Designing a minibinder against a lactose/cellobiose transporter IIA subunit

A binding site built mainly from helices poses a problem of fit and solvation. Nonpolar and polar side chains stand close together on a fairly rigid frame, and a binder has to cover them while making up for any hydrogen bonds to water that it displaces. Here the site belonged to the PTS lactose/cellobiose transporter subunit IIA from the Terrabacteria group, and the binder was a 63-residue miniprotein.

Target sequence: MADQAGSVEELANPPYEAVSFQIISFAGTAKSCYLEAIECAKRGEDPNELIEQGDEAFRAASEAHHQALQMEAQGTLGCGLLLIHAETILISAETIKGLLPTIVELAER

Starting binder sequence: MKLTKKELREIIETLYLTYQEDRAKGLLTDGGRRAIAIDLAELYLELGDPESAIKVYDEIMSQ

A model of the two together, with the target as the first chain:
């Protein structure tokens, strides 16, 4: 009868922490690249390499965002304030990205 | 959206600890590290603690 008694309760970080960090890191990187691209355009320099670097970082942030959505759909994410904060940074990066062609055009006049 | 000071401290603590874990793993790029430093500094400024904002930024960027 007696089964194996005892259990080992494993301490683990909530899953949202790692994905939140990835979002902040990549979205923050994208924002920095886009803002630097605007400065290049203001100086009459070619902003395209920085825009491409920003787009690469934004794509990585979007992938982390999708991972978070999948974890939430599976009930494994465990939402916390850091994830909410991370999503605001992602939205900020997306907004700058969407305005970037117009801002660069104006800066090059 | 306005966060309470308690909520801001929770975000700051969680972000800083996660940063330390990822730095120890050696996977953090220079651009990513800078992004985290800026974010932490901005959070401390929102908390009303500019001395900690400067300290955390300088600490991370010196690493």
């Amino acid at each position: 009868m007696a089964d194996q008694a005892g259990s080992v309760e494993e301490l683990a970080n909530p899953p949202y922490e790692a994905v939140s960090f990835q979002i902040i890191s990549f979205a923050g990187t994208a924002k920095s690249c886009y803002l630097e691209a605007i400065e290049c355009a203001k100086r009459g320099e070619d902003p395209n390499e920085l825009i491409e670097q920003g787009d690469e970082a934004f794509r990585a942030a979007s992938e982390a965002h999708h991972q978070a959505l999948q974890m939430e759909a599976q009930g494994t994410l465990g939402c916390g304030l850091l994830l909410i904060h991370a999503e605001t940074i992602l939205i900020s990066a997306e907004t700058i990205k969407g305005l970037l062609p117009t801002i660069v055009e104006l800066a090059e006049r | 959206m306005k966060l309470t000071k308690k909520e801001l401290r929770e975000i700051i603590e969680t972000l800083y600890l996660t940063y330390q874990e990822d730095r120890a793993k050696g996977l953090l790029t220079d651009g990513g590290r800078r992004a985290i430093a800026i974010d932490l500094a901005e959070l401390y400024l929102e908390l009303g603690d500019p001395e900690s904002a400067i300290k955390v930024y300088d600490e991370i960027m010196s690493q």

All structures and outcomes below were computed rather than measured, so every effect on binding should be read as a prediction. Each design was made from, and compared with, the working design, meaning the best one up to that point. The starting sequence held that role first, although it could not be placed on the target with confidence.

1. The substitution L15F, in the binder's first helix, was predicted to bind worse than the starting sequence. Phenylalanine kept the position hydrophobic but replaced a branched aliphatic side chain with a larger, flat ring. Neither version had a reliable position on the target, so no particular contact could account for the difference. Leu15 was retained.

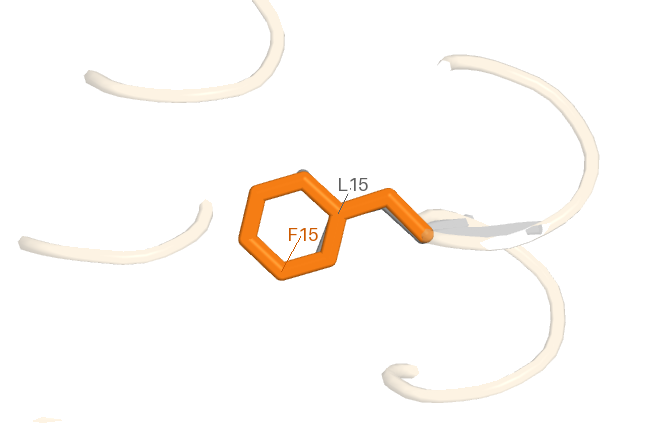
The L15F substitution in superimposed binders, with the old side chain gray and the new one orange; target residues, blue in close-ups, were too distant to be drawn here. The close-ups each come from a single predicted structure, whose polar contacts are dashed; the text follows the consensus of the predictions, so the two can differ.

2. A design carrying I36S and L43M, both in the second helix, was predicted to bind worse. Serine removed most of a hydrophobic side chain and introduced a hydroxyl, while methionine was a milder change to an unbranched, more flexible chain. The complex remained poorly defined, and the effects of the two substitutions could not be separated. Neither was kept.

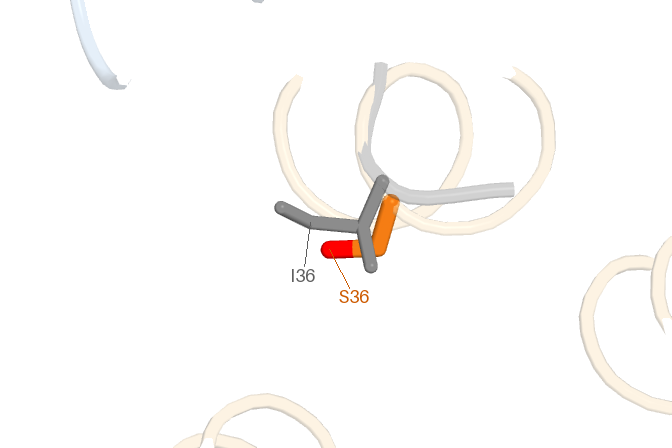
The I36S substitution in superimposed binders, with no target residue near enough to show.

3. Combining T14N in the first helix with A35Y in the second gave worse predicted binding. Asparagine exchanged a hydroxyl and a methyl group for an amide, and tyrosine put a bulky ring where there had been only a methyl. Both could have altered how the helices fitted against a partner, but no dependable binding geometry was available to show it. The starting sequence remained the working design.

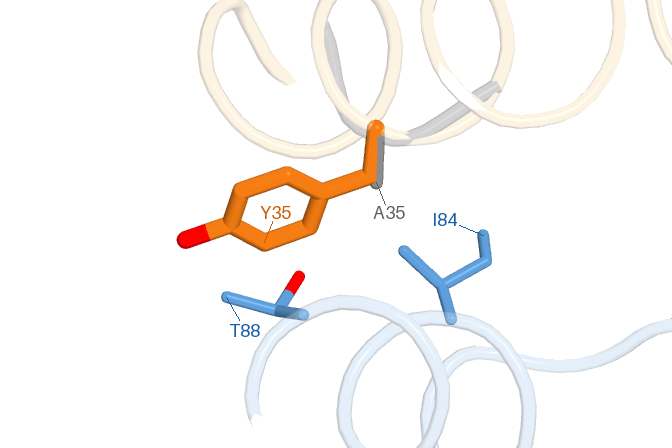
An overlay at the A35Y substitution, with target Ile84 and Thr88.

4. With E7R in the first helix and D39S in the second, the binder was predicted to bind worse. Together these substitutions removed two negative charges and added a positive one, a considerable shift for so small a protein. Its placement was uncertain before and after, which left open whether charge was responsible, and both were dropped.

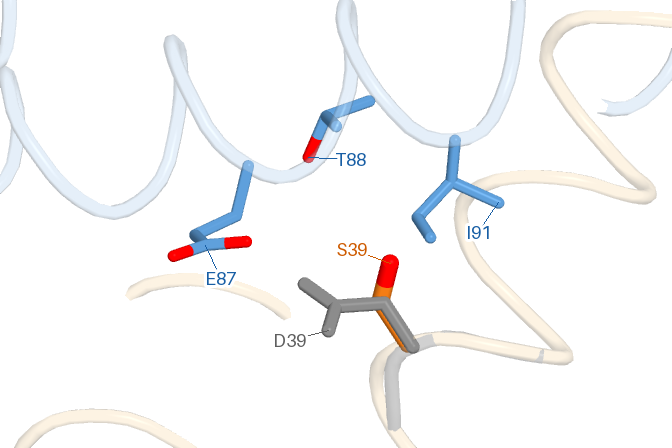
An overlay at the D39S substitution, with target Glu87, Thr88 and Ile91.

5. On its own, I36Q in the second helix was predicted to bind worse. Glutamine is much longer than serine and generally suits a helix, yet both designs with a polar residue at binder position 36 had now fallen behind. This suggested a preference for a hydrophobic side chain, although there were no trustworthy contacts to confirm it. Ile36 stayed.

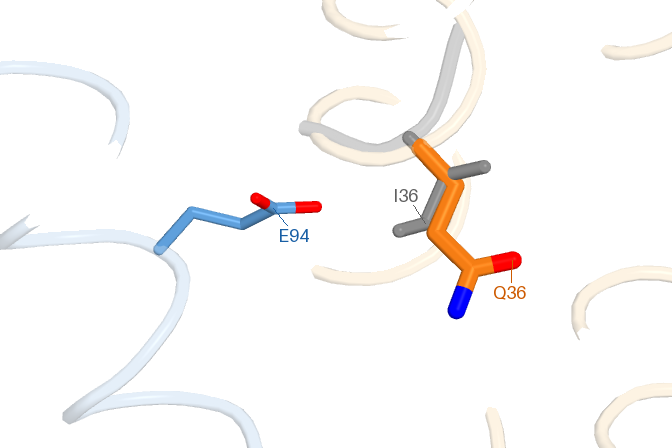
An overlay at the I36Q substitution, with target Glu94.

6. The pair T14Y and R34T, in the first and second helices respectively, made predicted binding worse. Tyrosine greatly enlarged position 14, while threonine replaced a long, positively charged side chain with a short, beta-branched one that is less favorable in helices. The model again gave no settled arrangement from which to read a cause, and the pair was set aside.

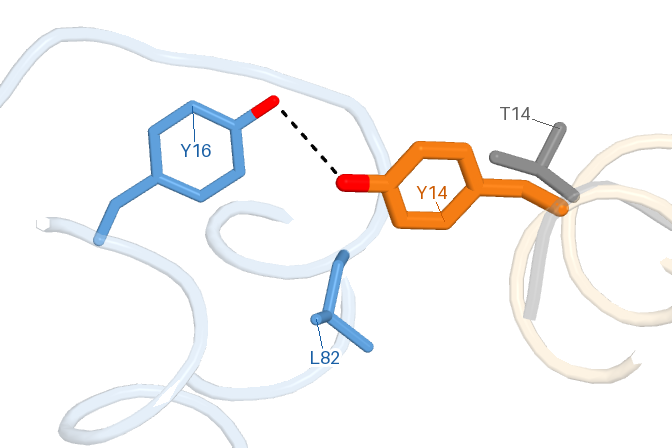
An overlay at the T14Y substitution, with target Tyr16 and Leu82.

7. The single substitution T14R, in the first helix, was predicted to bind worse. Asparagine and tyrosine had each been tried here alongside another change, whereas this design isolated the position. All three replacements were larger than threonine, so a compact side chain may have been preferred, though the binder's location was still too uncertain to tell. Thr14 was kept.

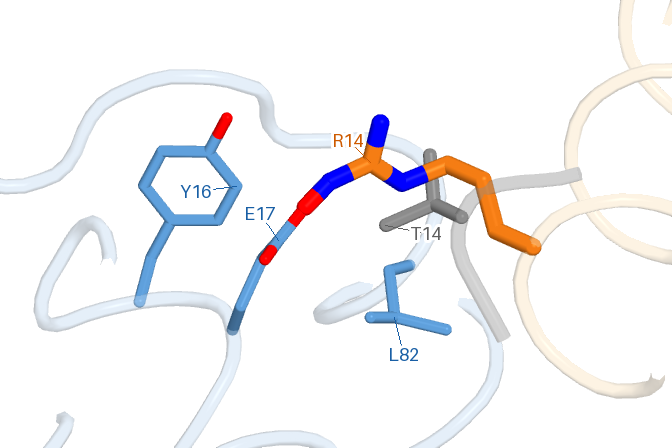
The T14R substitution, with target Tyr16, Glu17 and Leu82.

8. The design with L3F, in the loop near the binder's N terminus, was predicted to bind far better. The binder now took up a well-defined position, with its Phe3 resting against target Ile84 and His85. An aromatic ring offers a broad, rigid face to both an aliphatic side chain and a histidine ring, and this probably helped settle the complex in a way that leucine had not. Because it was the only change, L3F could be credited with the gain, and this became the working design.

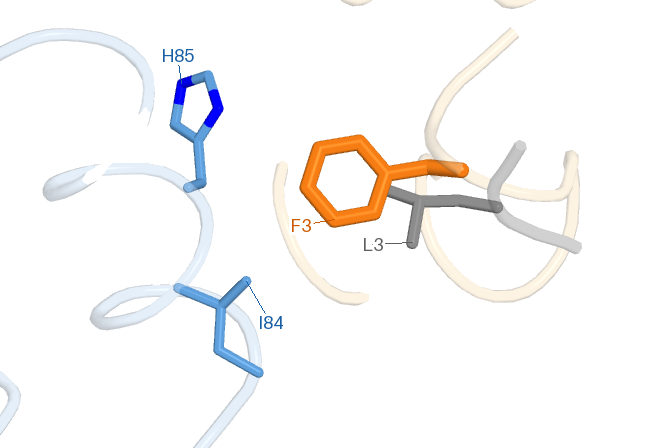
The L3F substitution, with target Ile84 and His85.

9. Introducing I11V in the first helix and G31S in the second left predicted binding about the same. Binder Val11 lay against target Leu81 and His85, as isoleucine had, despite being one carbon smaller. Binder Ser31 preserved the hydrogen bond that glycine had made to target Thr29, which was reasonable for a bond involving the backbone. Elsewhere, binder Lys2 lost its contact with target Thr88. With no clear advantage, neither substitution was carried forward.

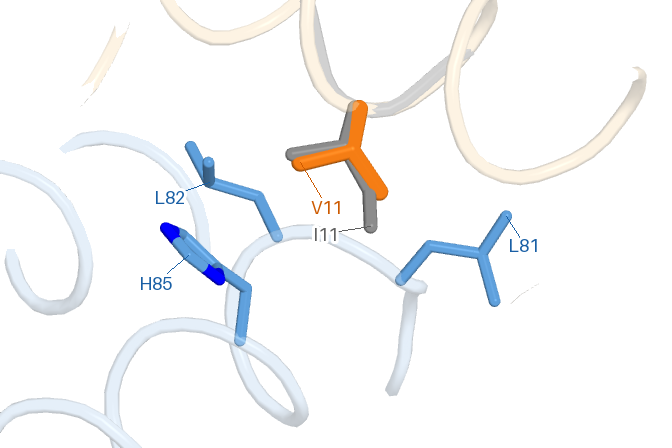
The I11V substitution, with target Leu81, Leu82 and His85.

10. Together, T18K and E21D in the first helix were predicted to bind far worse. In the working design, binder Thr18 had touched the ring of target Phe21, and binder Glu21 had formed a hydrogen bond with target Asn13. The variant could no longer be placed reliably. Lysine may have brought a long, charged side chain into a spot suited to compact or nonpolar ones, and aspartate, one methylene shorter than glutamate, may have failed to reach the asparagine. Either could have been responsible, and both were discarded.

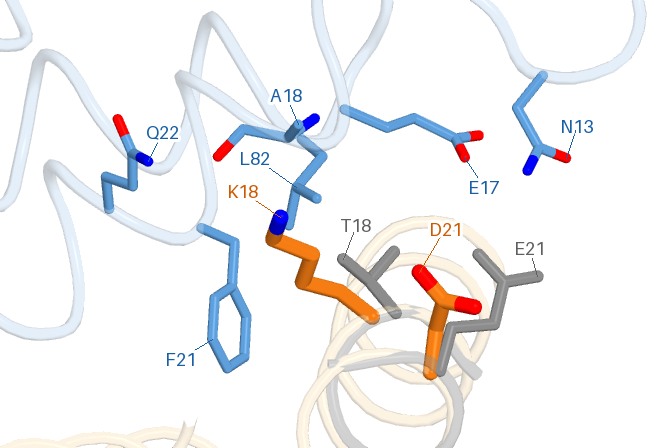
An overlay at T18K and E21D, with target residues including Asn13, Glu17 and Phe21.

11. A design with F3S in the N-terminal loop and T18L in the first helix was predicted to bind about as well as the working design. Binder Ser3 had no lasting contact in place of those with target Ile84 and His85, and binder Lys2 lost touch with target Thr88. Binder Leu18, however, reached target Glu17 as well as Phe21. One plausible reading was that better packing at position 18 offset the missing ring, although neither change was tested alone. Phe3 was evidently not indispensable in every sequence, but the working design kept it, along with Thr18.

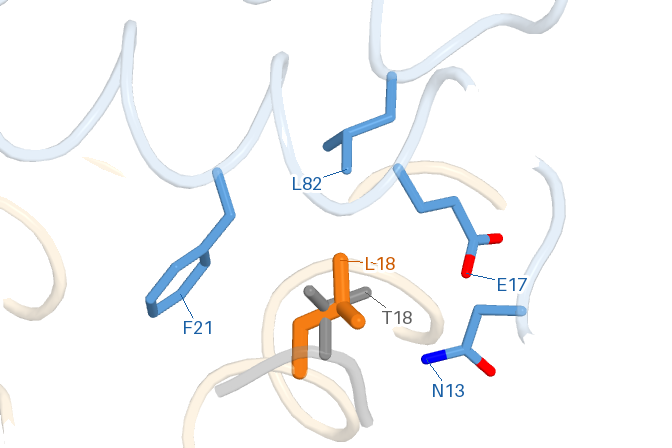
The T18L substitution, with target Asn13, Glu17, Phe21 and Leu82.

12. With L17R in the first helix and G32D in the second, the binder was predicted to bind better. Its Leu17 had made no consistent contact, whereas Arg17 formed a hydrogen bond to target Asn13 and a salt bridge with target Glu17. Arginine has the reach, donor groups and positive charge to suit such a pair. Binder Gly32 had only grazed target Ser25 and Thr29, while Asp32 made a hydrogen bond to Ser25. These additions apparently outweighed the loss of packing between binder Asp22 and target Phe21, and of the backbone hydrogen bond between binder Gly31 and target Thr29. Both substitutions entered the working design, with their separate shares unknown.

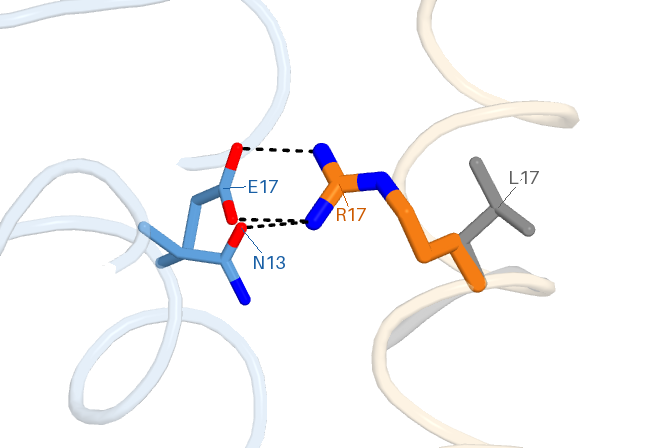
The L17R substitution, with target Asn13 and Glu17.

13. Predicted binding was far worse with K2N in the N-terminal loop and D39S in the second helix. Binder Lys2 had leaned on target Thr88, while binder Asp39 had sat against target Ile24 and His85 and made a hydrogen bond to the histidine. After the change, the complex had no dependable geometry. Serine is shorter than aspartate and uncharged, so it may have been a poorer partner for the imidazole ring. D39S had also appeared in design 4, but never alone, so its role remained an inference. Lys2 and Asp39 were retained.

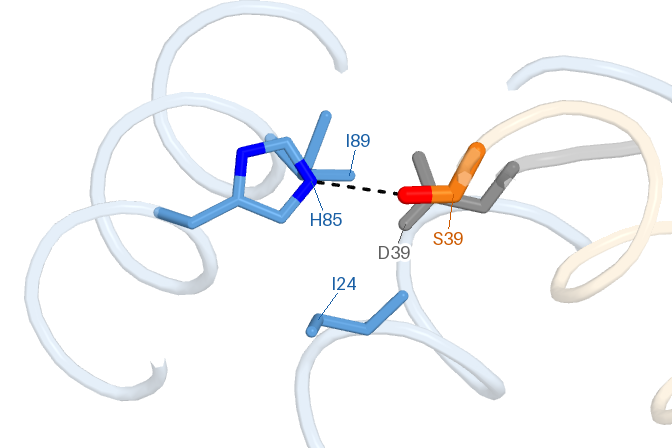
The D39S substitution, with target Ile24, His85 and Ile89.

14. The substitution E10M, in the first helix, was predicted to bind far worse. Binder Glu10 had lain against target Leu81, and with methionine the binder lost its defined placement. Methionine might have seemed a natural neighbor for leucine, so the contacts did not explain this result. Possibly glutamate suited a partly exposed position, offering its methylene groups to the target and its carboxylate to water. The working design was unchanged.

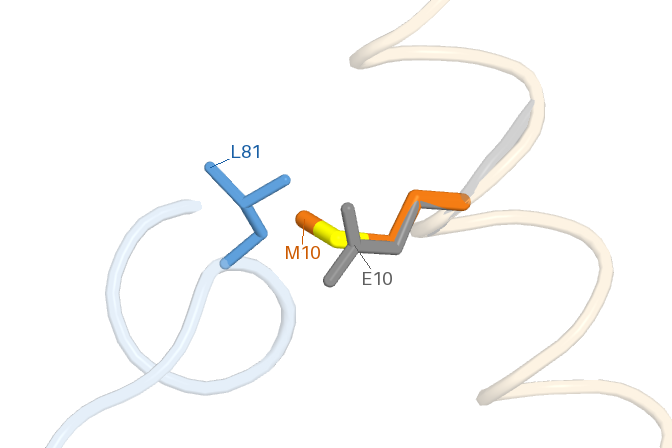
An overlay at the E10M substitution, with target Leu81.

15. Pairing K2Q in the N-terminal loop with I11V in the first helix gave a design predicted to bind worse. Binder Gln2 did not maintain lysine's contact with target Thr88, while binder Val11 still met target Leu81 and His85. Valine had been tolerated in design 9, which made K2Q the likelier cause. However, the Thr88 contact had also vanished in designs 9 and 11 without a net penalty, so its loss was at best a partial explanation. Neither substitution was adopted.

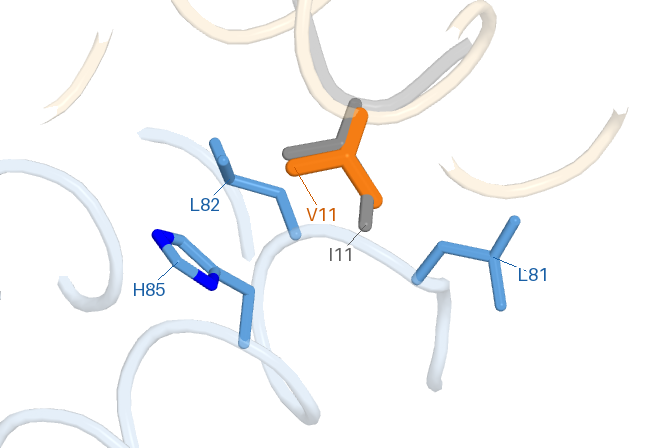
The I11V substitution beside target Leu81, Leu82 and His85.

16. Two loop substitutions, F3Y near the N terminus and L28V between the first and second helices, were together predicted to bind far worse. Binder Phe3 had contacted target Ile84 and His85, and binder Leu28 had contacted target Phe21, but the variant had no reliable position. Tyrosine's hydroxyl might have been awkward to accommodate, a problem the small serine of design 11 need not have faced. Alternatively, valine might have been too short to reach the target's ring. The two possibilities could not be distinguished, and both changes were rejected.

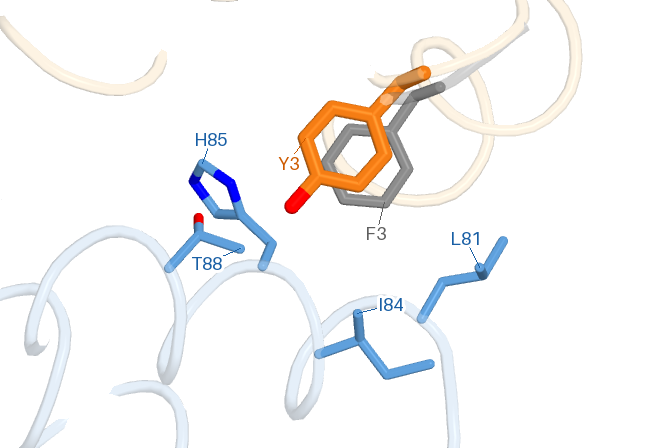
An overlay at the F3Y substitution, with target Leu81, Ile84, His85 and Thr88.

17. The binder carrying E21S in the first helix and D32S in the second was predicted to bind worse. Its Ser21 lost the hydrogen bond to target Asn13, whereas its Ser32 still bonded to target Ser25, and its Asp22 regained packing against target Phe21. The lost bond was the most visible explanation and agreed with design 10, where position 21 had also been shortened. Removing the charge at position 32 could have contributed too. The working design kept both acidic residues.

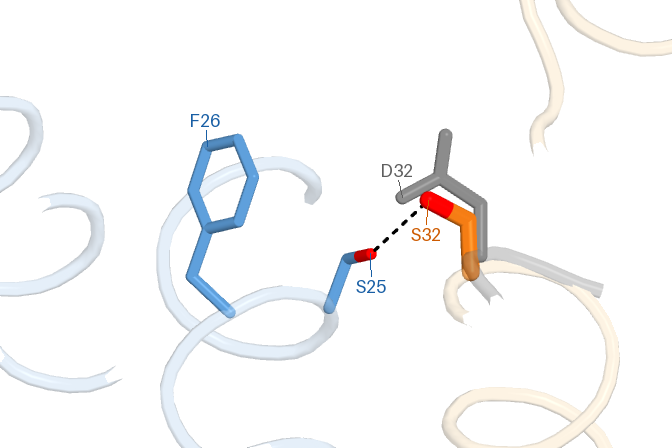
The D32S substitution, with target Ser25 and Phe26.

18. A design with T18V and D22F, one turn apart on the first helix, was predicted to bind better. Valine resembles threonine in shape but carries a methyl in place of the hydroxyl, and binder Val18 contacted target Glu17 in addition to Phe21, as leucine had in design 11. Binder Asp22 had only brushed target Phe21, whereas binder Phe22 settled against both that ring and target Ala18. The pair probably gave this nonpolar patch a more complete hydrophobic cover, though neither substitution could be credited alone. Both were carried forward.

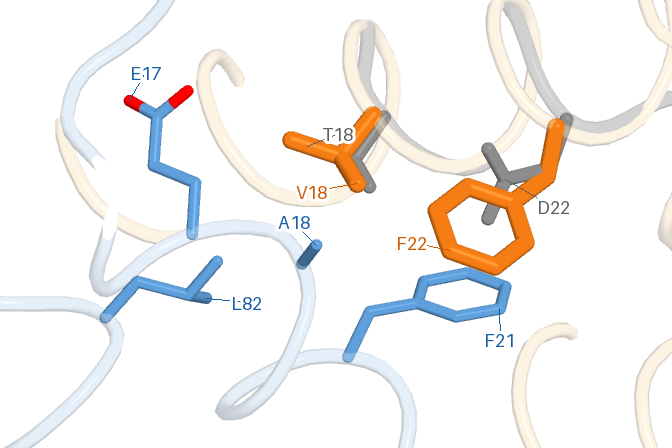
The T18V and D22F substitutions, with target Glu17, Ala18, Phe21 and Leu82.

Design 18 was the best of the series. It differed from the start by L3F, L17R, T18V, D22F and G32D, had a confidently modeled interface, and was predicted to bind far better than the starting sequence.

Final binder sequence: MKFTKKELREIIETLYRVYQEFRAKGLLTDGDRRAIAIDLAELYLELGDPESAIKVYDEIMSQ

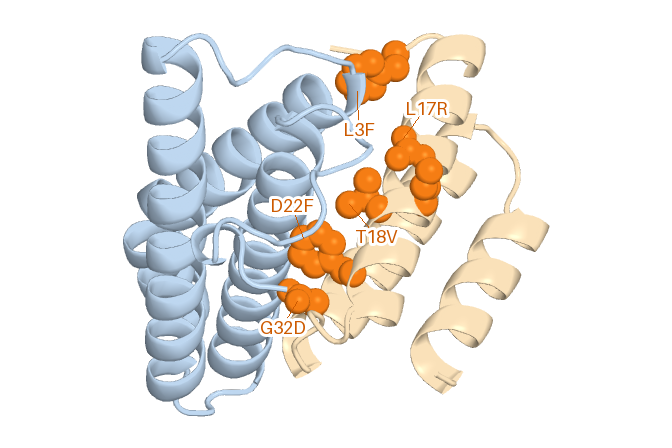
The whole final complex, with the target pale blue, the binder pale orange and the side chains that differ from the start shown as orange spheres.

Overall, the predictions favored a binder that covered two neighboring patches with largely nonpolar side chains. The first centered on target Phe21, which was surrounded by binder Leu15, Val18, Tyr19, Phe22, Leu28 and Ile36. An aliphatic residue at position 18 paired with an aromatic one at 22 was favored there, as was keeping leucine at 15 and isoleucine at 36. The second patch comprised target Leu81, Leu82, Ile84 and His85, and was met by binder Phe3, Ile11, Thr14 and Leu43, with binder Glu7 and Glu10 also lying against Leu81. Phenylalanine at position 3 gave the only predicted gain traceable to a single substitution.

Around these patches, the predictions favored polar side chains able to reach specific partners: binder Arg17 for target Asn13 and Glu17, binder Glu21 for target Asn13, binder Asp32 for target Ser25, and binder Asp39 for target His85. They argued against methionine at binder position 10 and, in the poorly placed starting sequence, against arginine at 14, phenylalanine at 15 and glutamine at 36. Less directly, because the changes came in pairs, they also disfavored replacing Lys2, putting tyrosine at 3 or lysine at 18, and shortening the side chains at 21, 28 or 39.